Client: Which surface of the target does this minibinder cover?

Consultant: A face of beta strands, with neighbouring helices and loops, on the Phage-Barnase-EndoU-ColicinE5/D-RelE like nuclease 2 domain-containing protein from Candidatus Desantisbacteria. All structures and outcomes here are computed, with no experiment to confirm them.

Client: Here is the target: MENHLDIVYSINGIPIRLTRERWFHIIENHDDLAGYYEDVLSTIEEPDIIIPGYGGTLIAIKGMGTKHYLGVIYKEYPFKKDGFVLSAYFTSKIDRRKAIWPVKS

And the starting binder: QDFEGLDSFELIKLAVEYLKKNFREEARELLKQNKYKEAKELFKDTEFGKEVLEAVANNEDYYDDEEAFAHIVVDFLYDEFEEEQ

Co-folded model of the target and the binder:
């Protein structure tokens, strides 16, 4: 059943859904992510930074080691108090200048 | 197309727009059939796609897996096609 899901709350307090179906889709052809389900969820809850993505998406990023970052792409619909995980990936570098969170003084 | 100075997230945007403009119906049909490998090939097998992947490799802001990059690109297309319904 595709109704199995987990929900975590983003830094904006928006519930972000990750269904079993979406997770299987994310890790298909992304073998390096298969063991990182809990890290994906925690990255949304407690990112190091958030940058804007394509099409109104957000990318929550958390350090995983030296030059090793997990990026989680998600959408928020604040008016509906709803959101979901679109995808995830590892990266070796981030452009902190594009961060929209933490808020810059 | 000049890709100098664009980070990997900007390159994702360009790749998605490229596929939407040049392969929209083909990508839509492939993704409806869960043919993600074939949808990625629409991008990877073009001169544009090869140039984007080279720029990604040069940026140091992406963890150098071309399949993972292409997979993210088609995930954005999948989401956009779902939004259209």

The best design so far is our template. Its I72, in helix 5, rests against target Y89. Briefly, what does I72K do to binding?

Consultant: It is predicted to impair it. No reliable pose emerges; presumably a charge is unwelcome against that aromatic ring.

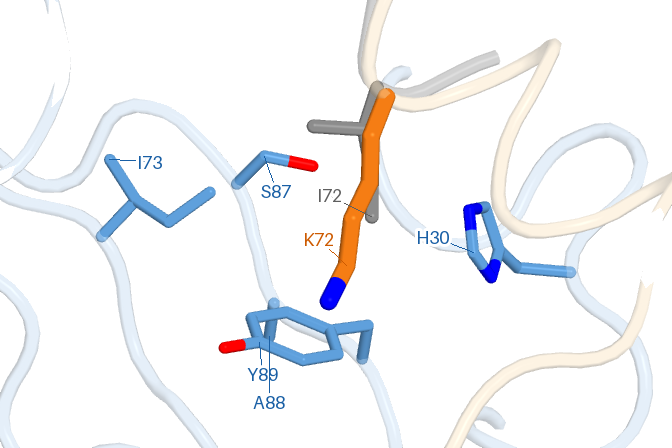
I72K laid onto the template's pose near target Y89 and I73, with the old side chain gray, the new orange and target residues blue. These views use one predicted model apiece and draw its polar contacts as dashes; the text goes by what most predictions agree on, which may be fewer bonds.

Client: Binder F76, also in helix 5, nestles among target Y54, T57, I73 and L86. Would F76D hold on more firmly?

Consultant: No, far less firmly, the prediction says, and its placement is uncertain. A small, charged aspartate probably cannot fill this largely hydrophobic patch.

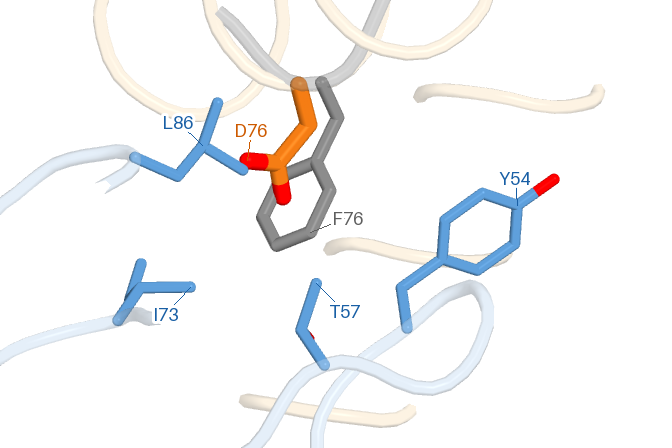
F76D laid onto the template's pose among target Y54, T57, I73 and L86.

Client: In helix 1, binder K13 lies along target Y54. What happens with K13F?

Consultant: Predicted binding deteriorates sharply, with no dependable pose. A rigid ring may not fit where the flexible lysine does.

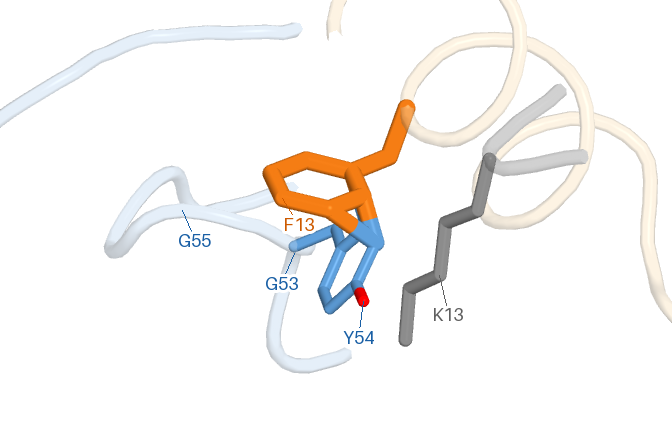
K13F beside target G53, Y54 and G55.

Client: Binder E10, in helix 1, forms a salt bridge with target K98, while loop residue D61 touches target K93 and hydrogen-bonds through its backbone to T91. Which way do E10Q and D61Q shift affinity?

Consultant: Neither way; expected affinity is about unchanged. Q10 has no lasting contact and Q61 only grazes target K93, D95 and K98. New packing elsewhere, on target Y54 and N29, may offset the losses.

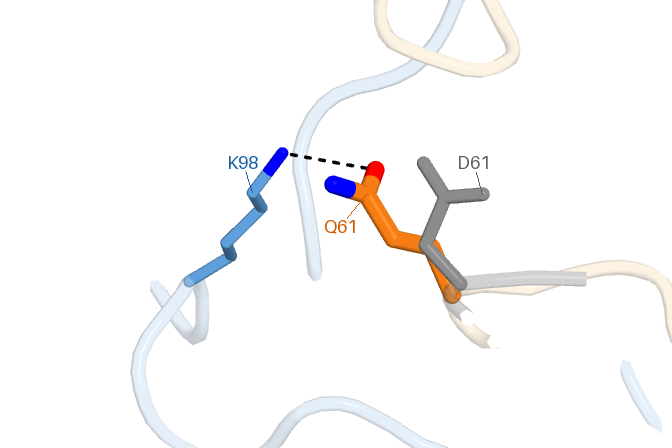
D61Q near target K98, with the old binder laid onto the new pose.

Client: Back to binder K13, against target Y54. How do you rate K13Q?

Consultant: Harmful to predicted binding, and the pose is unresolved. Since phenylalanine also loses, lysine's long, flexible chain or its charge may matter here.

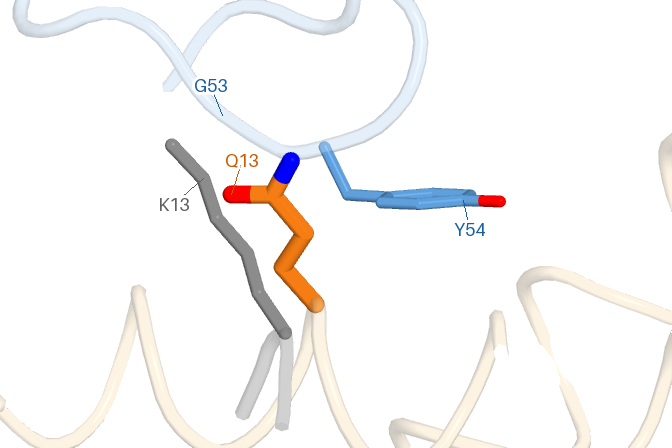
K13Q beside target G53 and Y54.

Client: Binder loop residue Y63 touches target H68, F90, T91 and S92, and D75 in helix 5 hydrogen-bonds to target H25 and S87. In short, Y63L with D75H?

Consultant: The pair impairs modelled binding. There is no trustworthy pose to explain why, and neither replacement can be blamed alone.

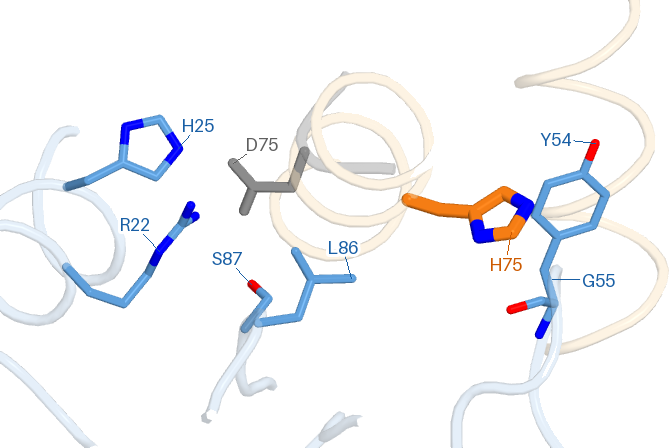
D75H laid onto the template's pose near target H25 and S87.

Client: Binder D79, in helix 5, pairs with target K75 and leans on L86. Would D79A grip more tightly?

Consultant: No, about as tightly as before, by prediction. Alanine loses the salt bridge but still meets target L86, suggesting that this charge pair is dispensable. The template stays.

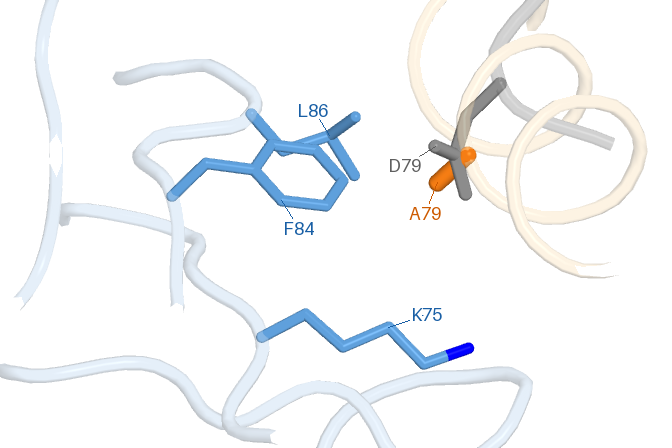
D79A near target K75, F84 and L86.

Client: Binder loop residue Y62 sits against target Y89. What happens when the variant carries Y62E?

Consultant: Predicted binding improves, and this becomes the template. The pose shifts: E62 touches target I51, forms a salt bridge with K98 and bonds through its backbone to T91. Binder D61 also pairs with target K98, and binder N59 bonds to target K93. The gain may reflect the reseated loop more than the charge itself.

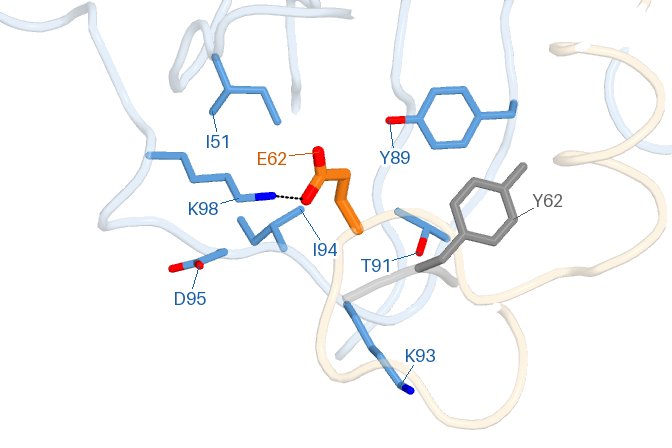
Y62E near target I51, T91 and K98, with the old binder laid onto the new pose.

Client: Which direction does affinity take with F76V, replacing the ring that meets target Y54, T57, I73 and L86?

Consultant: Steeply downward in the prediction, with no settled pose. Valine is hydrophobic but short, so the patch probably needs phenylalanine's size and shape too.

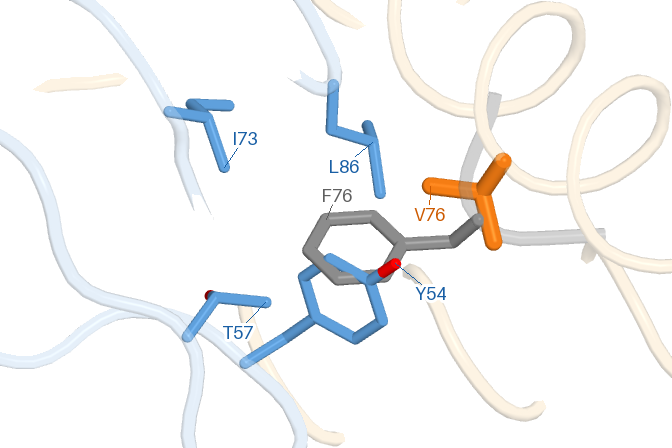
F76V among target Y54, T57, I73 and L86.

Client: Rate D79N, at the aspartate that contacts target K75 and L86.

Consultant: Most likely neutral for computed binding, so it is not kept. Asparagine lies against target F84 and L86 without the salt bridge. As with alanine, the charge seems optional.

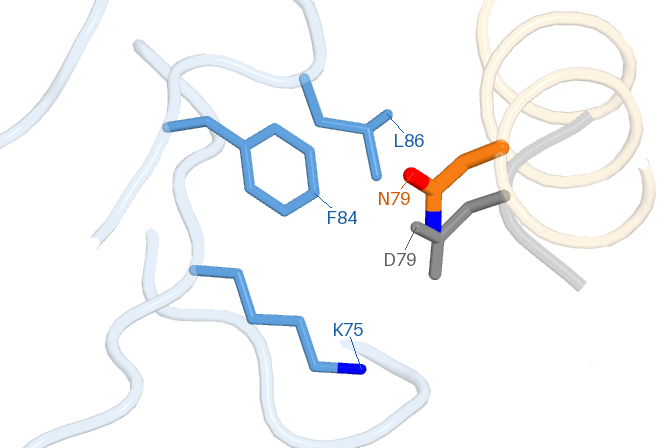
D79N near target K75, F84 and L86.

Client: In this template, binder Y63 touches target Y89 and binder D75 hydrogen-bonds to target S87. Briefly, Y63M with D75L?

Consultant: They greatly impair predicted binding. The binder sits differently, with M63 just brushing target R22 and L75 finding no stable partner. Leucine cannot make aspartate's hydrogen bond and methionine lacks the ring; either loss could be responsible.

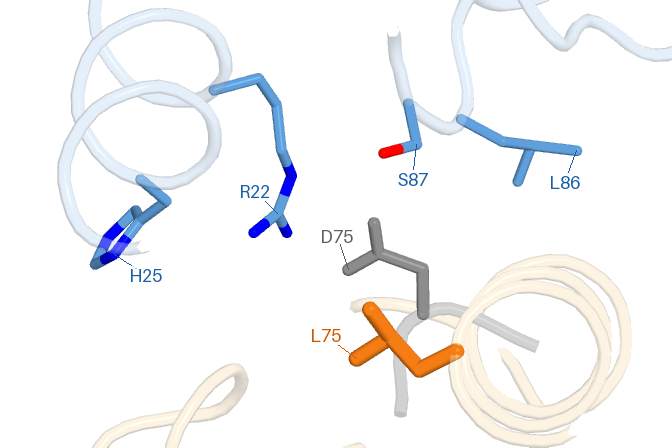
D75L near target R22, H25, L86 and S87.

Client: Binder Y78, in helix 5, only skims target R22. Would Y78T hold more firmly?

Consultant: No, it is expected to hold less firmly. Threonine makes no consistent contact, but so small a loss hardly explains the result. Its branched side chain may suit the helix poorly.

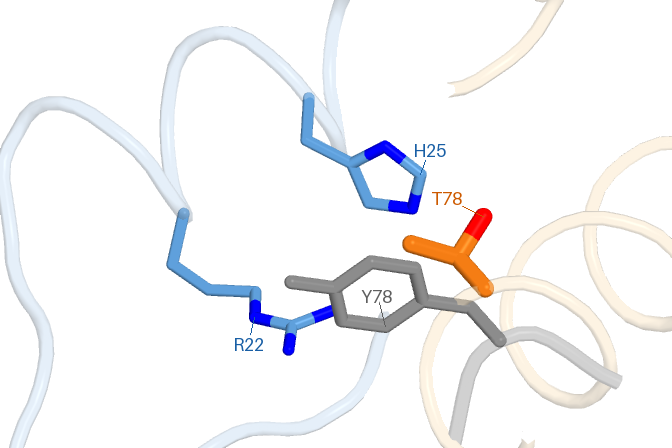
Y78T near target R22 and H25.

Client: Binder I12, in helix 1, touches target Y54. In the loop, N59 bonds through its backbone to target K93, and E62 meets target I51, T91 and K98. What happens with I12S, N59L and E62D together?

Consultant: Modelled binding deteriorates severely, and no pose is reliable. Serine may leave target Y54 less covered, or the shorter aspartate may miss its partners, but the three effects cannot be separated.

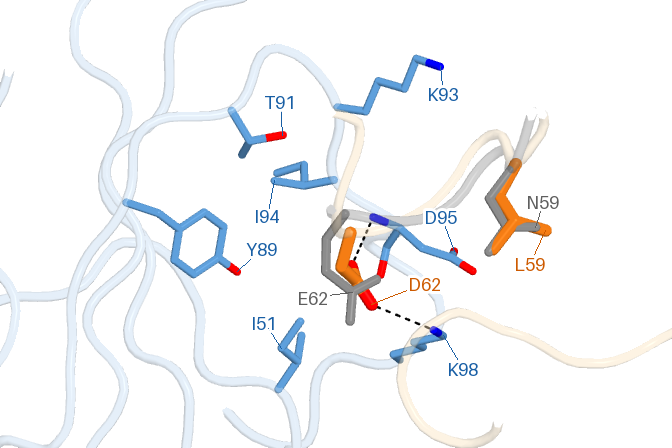
E62D and N59L near target I51, T91, K93 and K98.

Client: Binder Y63 rests on target Y89, and H71 in helix 5 on target N29 and H30. Which way do Y63F and H71N move affinity?

Consultant: Upward, by prediction, and both enter the template. F63 stays on target Y89 and adds a backbone hydrogen bond to K93. N71 keeps both neighbours and adds one to target N29. Slightly smaller side chains may let the backbone settle closer, though neither earns the credit alone.

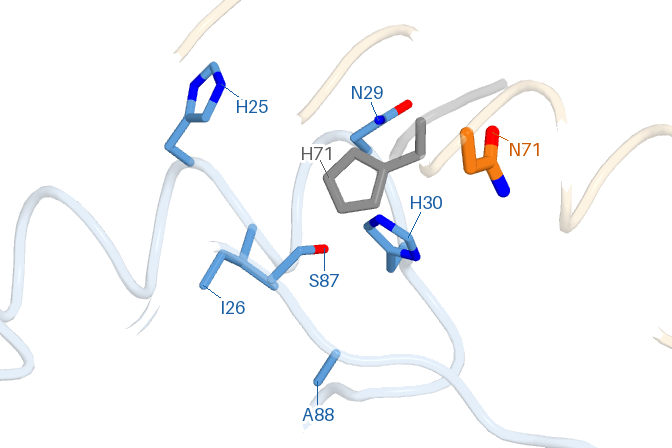
H71N near target H25, N29 and H30.

Client: Binder F9, in helix 1, now touches target G53, Y54, I59, I73 and Y89. Binder E62 touches target I51 and hydrogen-bonds to Y89, T91, K93 and D95. Binder I72 meets target H30, I73 and Y89. How do you rate F9V, E62M and I72V together?

Consultant: Beneficial for predicted binding, and all three are kept. V9 retains target G53 and Y54, while V72 retains target I73 and Y89. M62 lies against target I59 and Y89, preserving the backbone bond to T91. Methionine may fill hydrophobic space that the phenylalanine vacates, but the gain belongs to the combination.

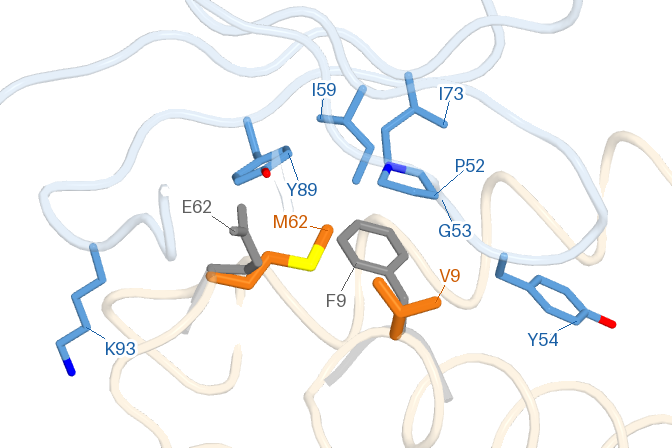
E62M and F9V near target G53, Y54, I59 and Y89.

Client: Binder D61 has a salt bridge to target K98 and a backbone bond with D95. Binder N71 touches target N29 and H30, hydrogen-bonding to N29 through both backbone and side chain. In brief, D61S with N71M?

Consultant: They impair computed binding. S61 merely grazes target K93. M71 keeps the packing and its backbone bond but loses the side-chain bond. Either loss of polar contacts could account for the drop.

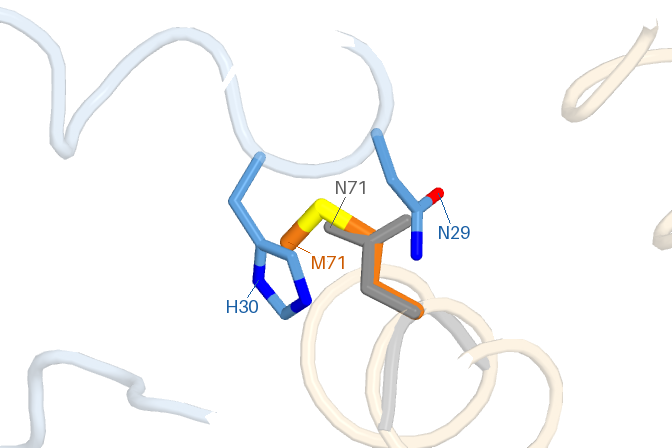
N71M beside target N29 and H30.

Client: Which variant ranks best overall?

Consultant: The one carrying F9V, Y62M, Y63F, H71N and I72V relative to the start. It is predicted to bind far better, with a confidently modelled interface.

Its sequence is: QDFEGLDSVELIKLAVEYLKKNFREEARELLKQNKYKEAKELFKDTEFGKEVLEAVANNEDMFDDEEAFANVVVDFLYDEFEEEQ

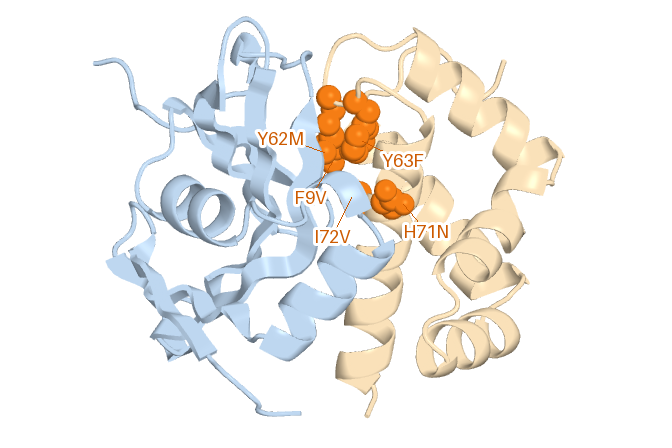
The final complex, with the target pale blue, the binder pale orange and side chains that differ from the start as orange spheres.

Client: So what does this target want from a binder?

Consultant: The predictions favor a large hydrophobic ring at binder position 76, against target Y54, T57, I73 and L86, with lysine at 13 and tyrosine at 78. Around target Y89 they favor a fitted nonpolar group, binder M62, F63 and V72, combined with a small valine at 9.

They also favor polar partners nearby: binder N71 for target N29, binder D75 for target S87 and binder D61 for target K98, although that evidence comes from combined replacements. Binder position 79 tolerates losing its charge. The predictions argue against shrinking 76, putting a charge at 72 or 76, and giving up the ring at 63 together with the aspartate at 75.